An arginine on one of the helices of Aeromonas flagellar protein FliT stands out in a site otherwise made largely of small, aliphatic and polar side chains, with a few acids. The binder is an antibody Fv. Every structure and binding outcome here is computed, and none is measured.

Target: MATLALASLQQALTENYEQIESLLASKSYDIALVSMDYRQSLIERLLLLVENDPTLKQDAILLATVLSRQEESMKKVASDHHQVIFKKLSSIGLASKAKQIYSVNSKEF

Starting Fv: VH: EVQLVESGGGLVQPGGSLRLSCAASGFNIINYLMHWVRQAPGKGLEWVASISGLFGNTYYADSVKGRFTISADTSKNTAYLQMNSLRAEDTAVYYCARLFSFAFAYWGQGTLVTVSS VL: DIQMTQSPSSLSASVGDRVTITCRASQRVSDDTFFAWYQQKPGKAPKLLIYSASIRASGVPSRFSGSRSGTDFTLTISSLQPEDFATYYCQQSSFDSPWTFGQGTKVEIK

The predicted pose of the binder on its target:
């Protein structure tokens, strides 16, 4: 069930990414900020899940790579259009922290 | 627009096999869990199987483990349910479904599987 | 695993009545995020009504509402309409347990 929980979070994060990109494209920036708060909560759930079950680390590293690409895409759209959004995306860079688990584990093993 | 279309249902004898398909449009299944949920005539809903497009992991209800295999072909944006060693209790309408916000927001029309001598 | 027990299993009510359906979790469900209600009419796929215990899905009339008190989740129809004849299911999807549905509540309109 722990692997199903991770897959469910991955899907929720993908839904969130697509919603944020759509909102940015339509210039609905205030709603986009609300969706970014939700994204942060999903990332926090992800980090807790992996902390409580280290067997998920390899799959979490794969997911962190996907999340990093999504965040870079959203930042590019935001930097072209809205500084407040760009600052918010930079502050929720928790995907980088999840990906950092991969780097620390590689070096320590 | 998200759409899910099931196909492949029919009449099959006990011990037989059948393969269901779920063609998805409006989203890329590699980014989502795909689900099968079934409903026996006059009965409630039962989750059957799930597949993660990203991780490739599969998940099954105990009632179907070892007999059913869920798979996906991301190039065709289609999920499949291979049903082997079918039993009378597998008679049901089989729905393909996708989550939104941890709830089954998107359903296909369903395909009927009847397992009878 | 978390079992969901719905009550009542069926009911009859008049148009305009307030209807309440209860679903009890066998274990504490600490997070509303993973709880949903569905409506199903004969011959049709289920339709999502409520997600996250209390949030109406898109296009769902405001007469439908959901709430939680302890291990009890409720679906309320404030003024029953003829099109609300259906079977209603609750469902949990928590990370600790596979997706499980309640056994259903059939609502008949007199």

Numbering runs sequentially along each chain, without an antibody scheme. Binder residues carry VH or VL, and all others belong to FliT. Each mutant is built on and compared with the reference, the best design so far.

How is VL Phe34Trp, in CDR-L1, expected to affect binding? It likely improves it, and becomes the reference. The phenylalanine lies against Arg45, whereas the tryptophan makes no lasting contact with FliT. The salt bridge to Arg45 passes from VL Asp31 to VL Asp32, and VL Phe95 now reaches Arg45 and Ser8. The benefit may therefore be indirect, with the larger ring repositioning its neighbors.

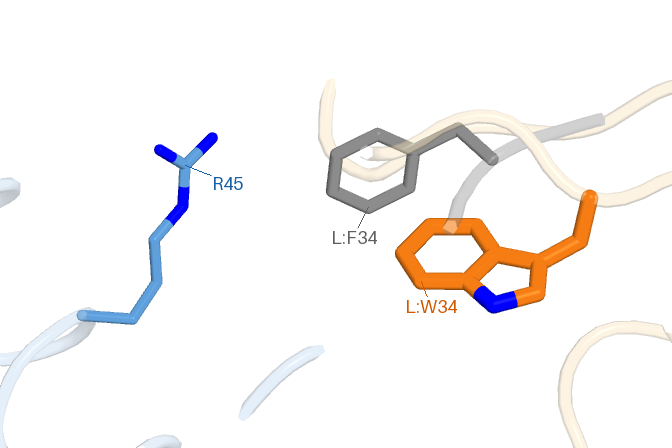
VL Phe34Trp near Arg45, with the old side chain gray, the new one orange and target residues blue. These views use one predicted model apiece and draw its polar contacts as dashes; a bond that most other predictions lack is treated as absent in the text.

Would VH Asn31Ile, in CDR-H1, bind better or worse? Much worse, by prediction. The asparagine rests on Thr14 and has backbone hydrogen bonds with Gln10 and Thr14. A branched, nonpolar side chain may suit this polar patch poorly, but the mutant cannot be placed reliably on FliT, so that is conjecture.

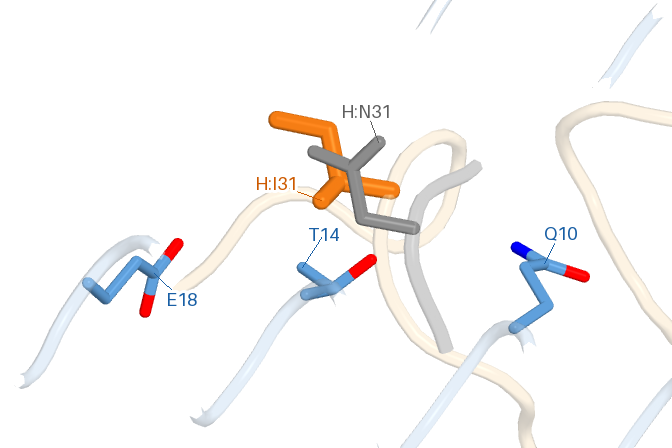
VH Asn31Ile near Gln10, Thr14 and Glu18.

Can VH Phe55Met, in CDR-H2, be made without losing binding? No, binding likely drops. Methionine keeps the ring's contacts with Leu6, Ala7, Gln10 and Asp59 but misses Leu62. VH Asn57 gains a hydrogen bond to Asp59, while the Arg45 salt bridge disappears. A flexible chain probably fills this space between helices less well than a flat ring.

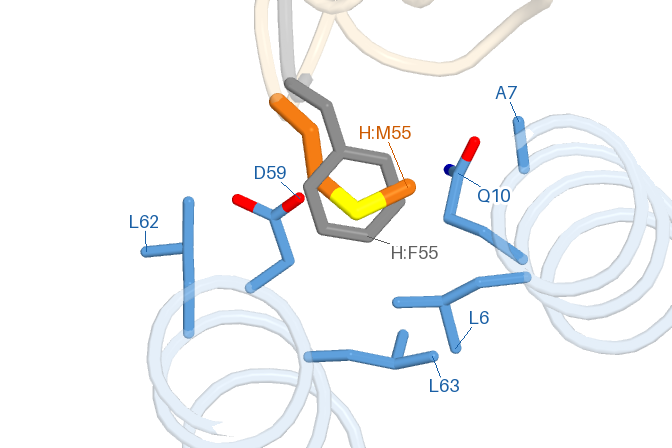
VH Phe55Met among Leu6, Ala7, Gln10, Asp59 and Leu62.

Does VH Tyr32Asn, in CDR-H1, enhance binding? No, predicted binding is greatly diminished. Tyrosine lays its ring over Gln11 and Thr14 and hydrogen-bonds to Glu18. Asparagine is probably too short to do both jobs, although there is no trustworthy model of the mutant complex to show this.

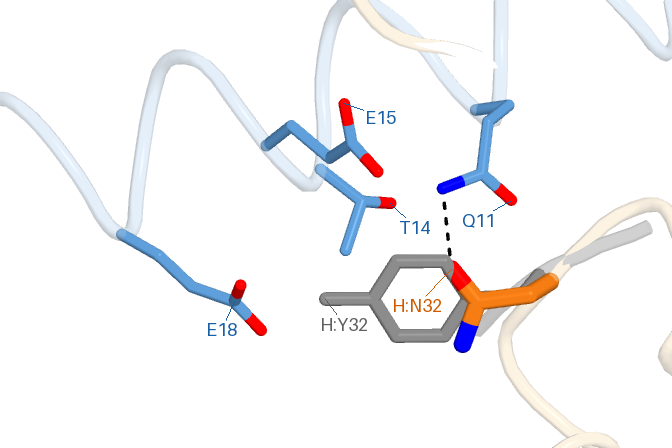
VH Tyr32Asn near Gln11, Thr14 and Glu18.

What should be expected of VH Asn57Tyr, in CDR-H2? A large predicted improvement, making this the new reference. Asparagine touches only Thr3. Tyrosine keeps that contact, extends to Leu6 and Asp59, and hydrogen-bonds to the latter. VH Tyr59 also gains hydrogen bonds to Thr3 and the Leu4 backbone. A ring with a polar tip seems well matched to a leucine lying beside an acid.

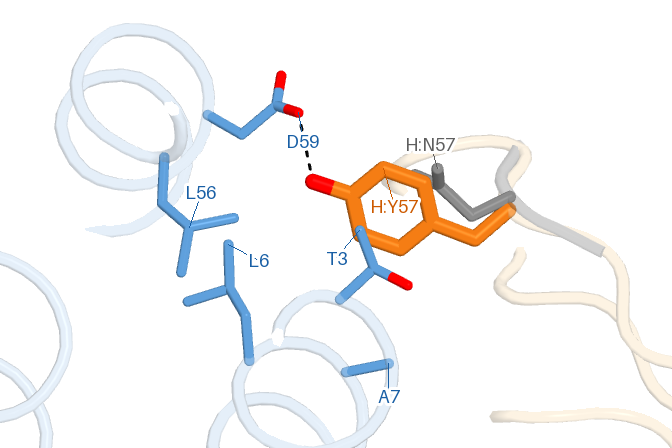
VH Asn57Tyr beside Thr3, Leu6 and Asp59.

Does pairing VH Phe55His with VH Tyr57Leu help or hurt? It is predicted to hurt badly, and no dependable binding arrangement emerges. Histidine is smaller and more polar than the phenylalanine covering Leu6 and Leu62, and leucine cannot supply tyrosine's hydrogen bond to Asp59. Either substitution could be responsible, or both.

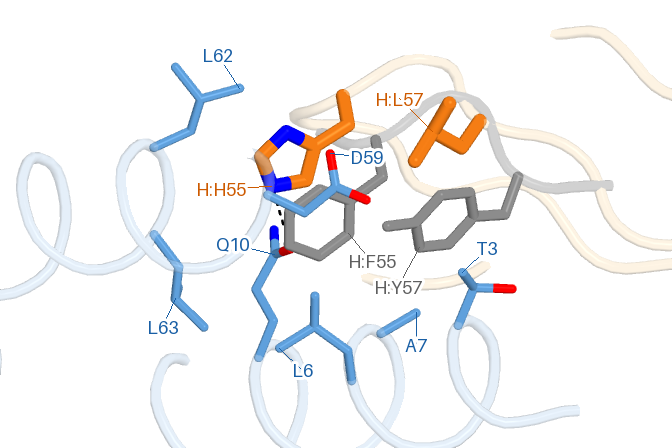
VH Phe55His and Tyr57Leu near Thr3, Leu6, Asp59 and Leu62.

Can VH Leu54Phe and VL Phe95Trp be introduced together safely? Yes, binding should improve, and both are carried forward. In CDR-H2, VH Phe54 meets the same residues as the leucine: Gln10, Leu62, Leu63 and Val66. In CDR-L3, VL Trp95 stays on Ser8, Leu9 and Arg45 and adds Ala12 and Leu42, though the backbone hydrogen bond with Ala5 goes. VH Phe55 also loses touch with Leu62. Larger rings plausibly fill both hydrophobic patches better, but their contributions cannot be separated.

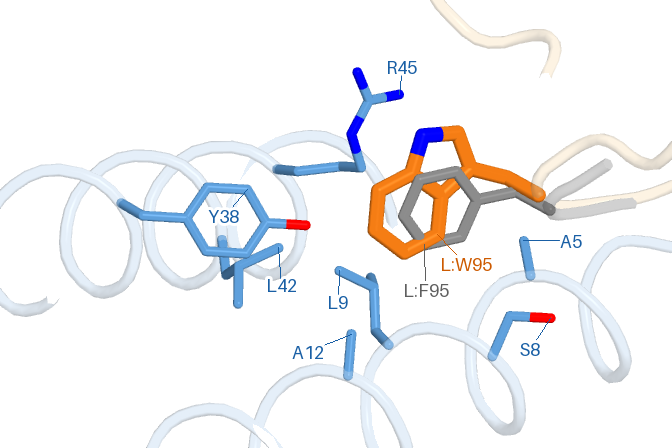
VL Phe95Trp among Ser8, Leu9, Ala12, Leu42 and Arg45.

Is binding enhanced by VH Tyr59Trp, in CDR-H2? No, it is essentially unaltered in the prediction, so tyrosine stays. Tryptophan still covers Thr3 and Leu4, hydrogen-bonds to Thr3, and adds Met1 and Ala7. However, the hydrogen bonds to the target backbone vanish and VH Leu33 leaves Ala7. Gains and losses may simply cancel.

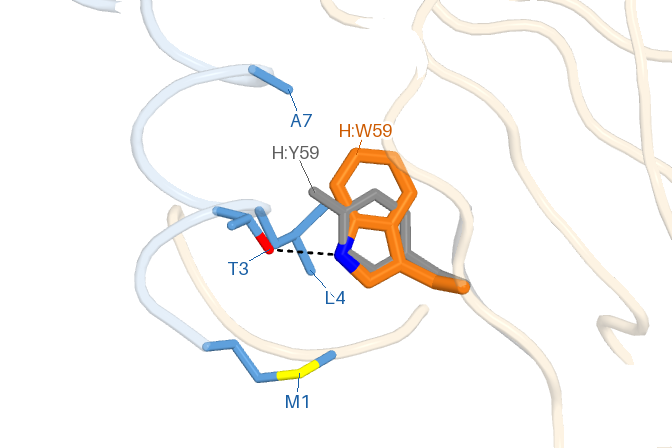
VH Tyr59Trp beside Met1, Thr3, Leu4 and Ala7.

How is VH Phe55Arg expected to fare alongside VH Leu99Thr, in CDR-H3? Binding is likely severely impaired. Arginine forms a salt bridge with Asp59 and touches Leu62, but abandons Leu6, Ala7 and Gln10. Threonine keeps the backbone hydrogen bond with Gln11 and adds another. Meanwhile VH Phe54 loses Val66 and VH Tyr57 loses Leu6. The new polar bonds apparently fail to repay the lost packing, though neither substitution can be blamed alone.

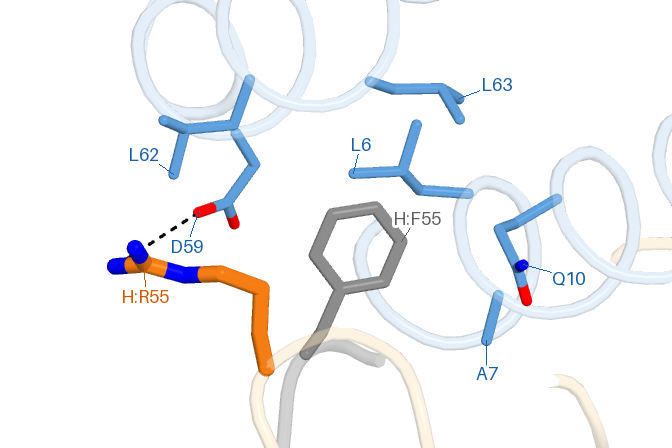
VH Phe55Arg near Leu6, Ala7, Gln10, Asp59 and Leu62.

Is VL Ser97Lys, in CDR-L3, better or worse for binding? Neither; the prediction is about the same, and serine is retained. Both side chains only graze Leu4, so the added charge probably has little to act on.

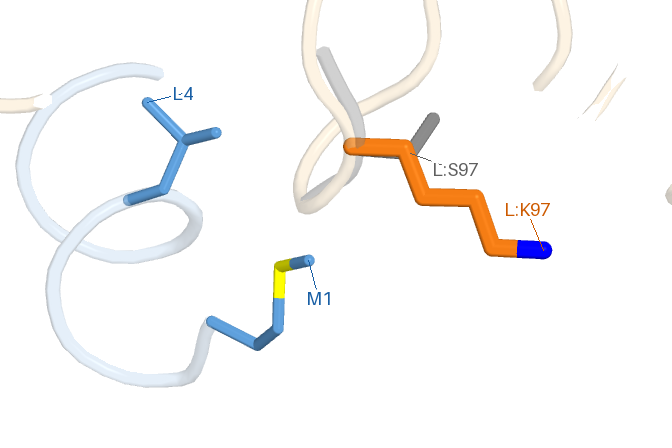
VL Ser97Lys near Met1 and Leu4.

Can VH Tyr32Gln be made without sacrificing binding? No, binding likely drops sharply. Glutamine hydrogen-bonds to Gln11, but the packing over Gln11 and Thr14 and the bond to Glu18 are gone. VH Tyr57 and VH Tyr59 lose contacts too, despite some new packing elsewhere. Even an amide longer than asparagine seems unable to stand in for the ring.

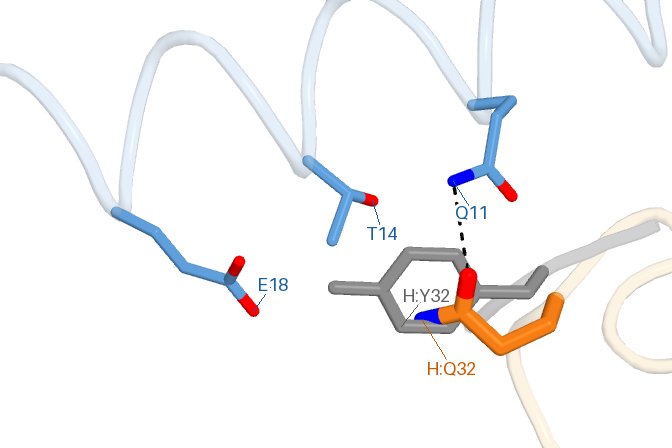
VH Tyr32Gln near Gln11, Thr14 and Glu18.

Does VL Asp96Asn, in CDR-L3, strengthen binding? No, computed binding is essentially unchanged, and the reference stands. Acid and amide both rest on Ala5, a contact that needs no charge. Losing VH Tyr59's packing against Thr3 and VL Pro98's against Met1 seems to cost little.

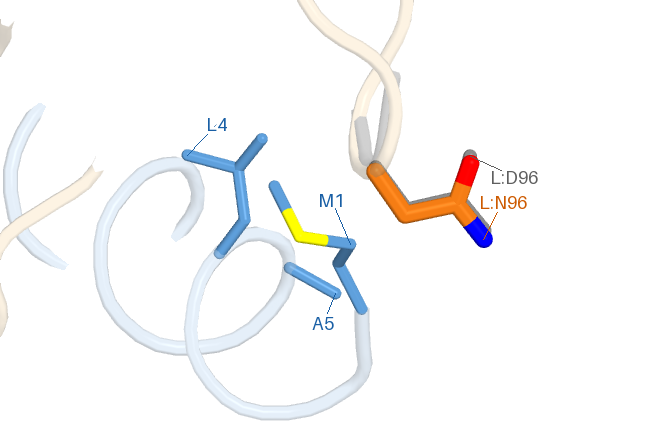
VL Asp96Asn near Met1, Leu4 and Ala5.

What is the expected outcome of combining VH Tyr32Glu with VL Asp96Asn? Binding is likely far weaker. Glutamate keeps only a hydrogen bond to Gln11, and VL Asn96 no longer holds Ala5. Since the VL substitution is neutral alone, the glutamate is the likelier cause. It removes the ring and may also be repelled by Glu18.

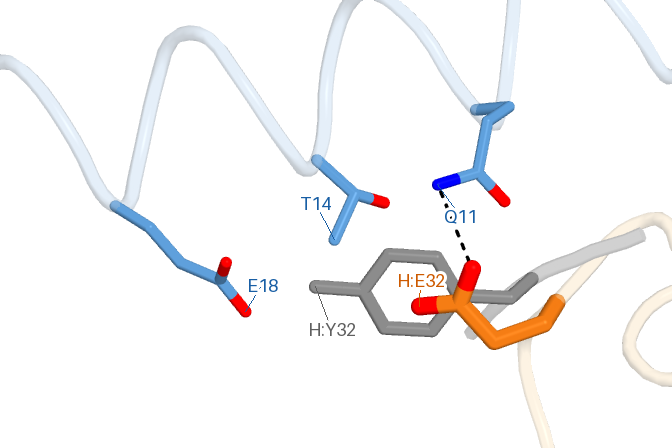
VH Tyr32Glu near Gln11, Thr14 and Glu18.

Would VL Trp95Lys raise or lower binding? It is predicted to lower it. Tryptophan spans Ser8, Leu9, Ala12, Leu42 and Arg45, while lysine leaves them all and merely brushes Met1. VL Asp96 also comes off Ala5. A largely hydrophobic patch edged by arginine is presumably a poor home for a positive charge.

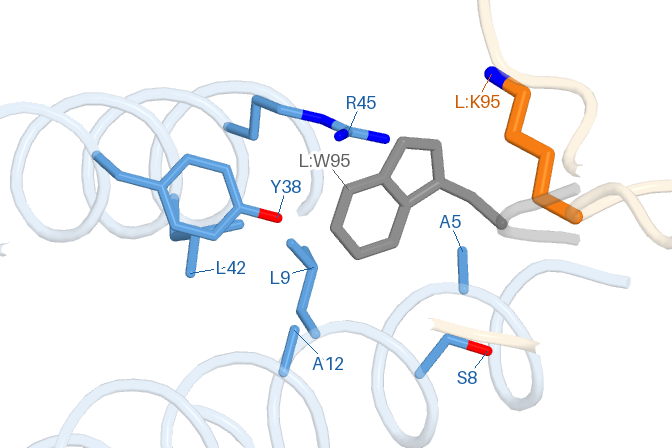
VL Trp95Lys near Ser8, Leu9, Ala12, Leu42 and Arg45.

Can VH Phe54Ser be introduced at no cost? No, binding likely falls steeply. Serine hydrogen-bonds to Gln10 but no longer covers Leu62, Leu63 or Val66, and VH Asn31 loses its backbone bond with Gln10. Leucine and phenylalanine both reach this aliphatic cluster, which suggests that hydrophobic bulk is the requirement.

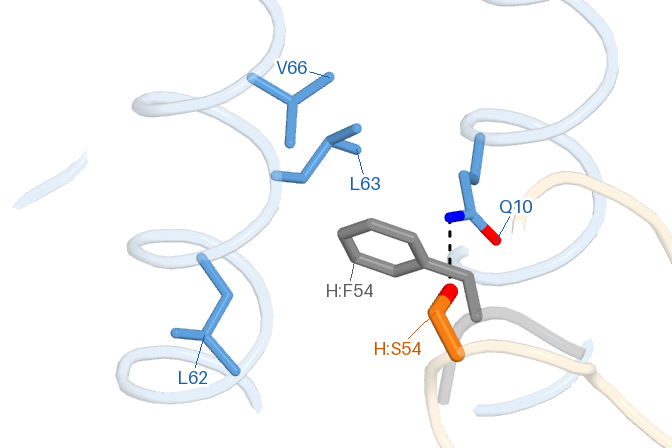
VH Phe54Ser near Gln10, Leu62, Leu63 and Val66.

Is binding enhanced by VH Tyr59Phe? No, it is predicted to be about the same, and the substitution is not adopted. The ring still lies on Thr3 and Leu4, but without the hydroxyl its hydrogen bonds disappear. Together with the tryptophan mutant, this suggests that those bonds add little, perhaps because water can satisfy the same groups.

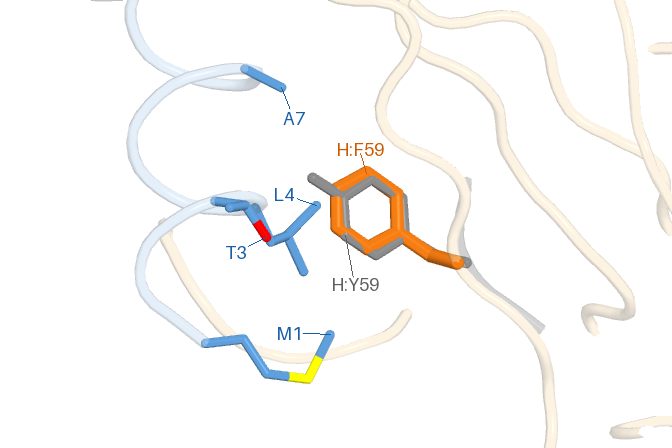
VH Tyr59Phe beside Thr3 and Leu4.

How should VL Ser97Thr compare with the reference? Binding is likely comparable, so serine again stays. Threonine, like serine and lysine, hardly reaches Leu4, and its extra methyl group finds nothing new to cover.

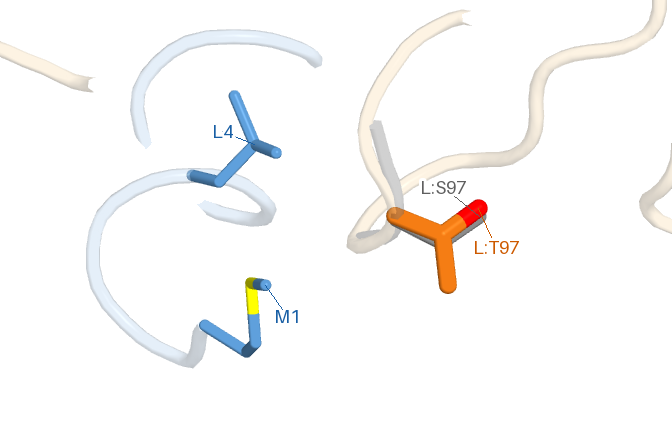
VL Ser97Thr near Met1 and Leu4.

Do VH Tyr32Arg and VH Leu33Ser together bind better or worse? Far worse, by prediction. Arginine lies against Gln11 and forms a salt bridge with Glu18, but misses Thr14. Serine keeps the backbone hydrogen bond with Gln11 and gives up Ala7. The Fv shifts on FliT, gaining a salt bridge from VH Arg98 to Glu15 while VH Tyr57 loses Leu6. The substitutions are not tested separately, but the result fits the other replacements of VH Tyr32, all of which lack its ring.

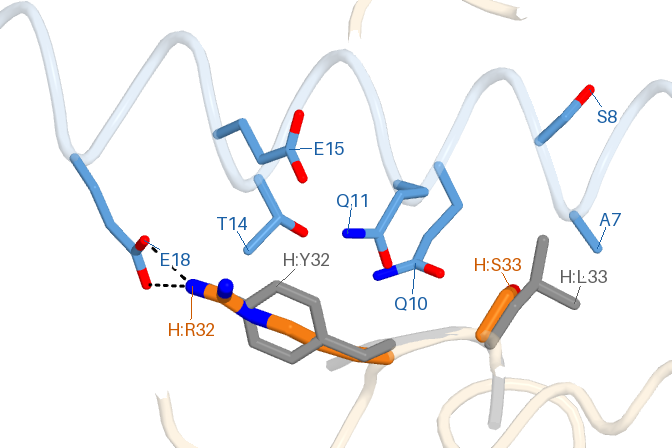
VH Tyr32Arg and Leu33Ser near Ala7, Gln11, Thr14 and Glu18.

The best design overall carries VH Leu54Phe, VH Asn57Tyr, VL Phe34Trp and VL Phe95Trp. It is predicted to bind far better than the starting Fv, with a confidently modelled interface.

Final Fv: VH: EVQLVESGGGLVQPGGSLRLSCAASGFNIINYLMHWVRQAPGKGLEWVASISGFFGYTYYADSVKGRFTISADTSKNTAYLQMNSLRAEDTAVYYCARLFSFAFAYWGQGTLVTVSS VL: DIQMTQSPSSLSASVGDRVTITCRASQRVSDDTWFAWYQQKPGKAPKLLIYSASIRASGVPSRFSGSRSGTDFTLTISSLQPEDFATYYCQQSSWDSPWTFGQGTKVEIK

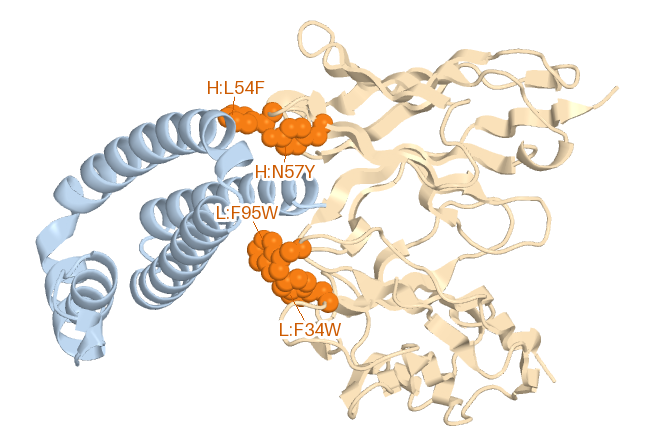
The whole final complex, with FliT pale blue, the Fv pale orange and side chains that differ from the start as orange spheres.

The predictions favor a binder that lays aromatic rings along FliT's helices. VH 54 needs hydrophobic bulk over Leu62, Leu63 and Val66, and VH 55 prefers phenylalanine against Leu6 and Ala7. Tyrosine suits VH 32 and VH 57, where it can pack while hydrogen-bonding to Glu18 and Asp59 respectively. VL 95 wants a large ring between Leu9, Leu42 and Arg45, and tryptophan is favored at VL 34, probably for an indirect effect. VH 31 is best left as asparagine, on the evidence of one replacement. VH 59 accepts phenylalanine, tyrosine or tryptophan, and VL 96 and VL 97 tolerate the polar substitutions tried. Above all, the predictions disfavor trading the central rings for small, flexible or charged side chains, even when the trade brings a new hydrogen bond or salt bridge.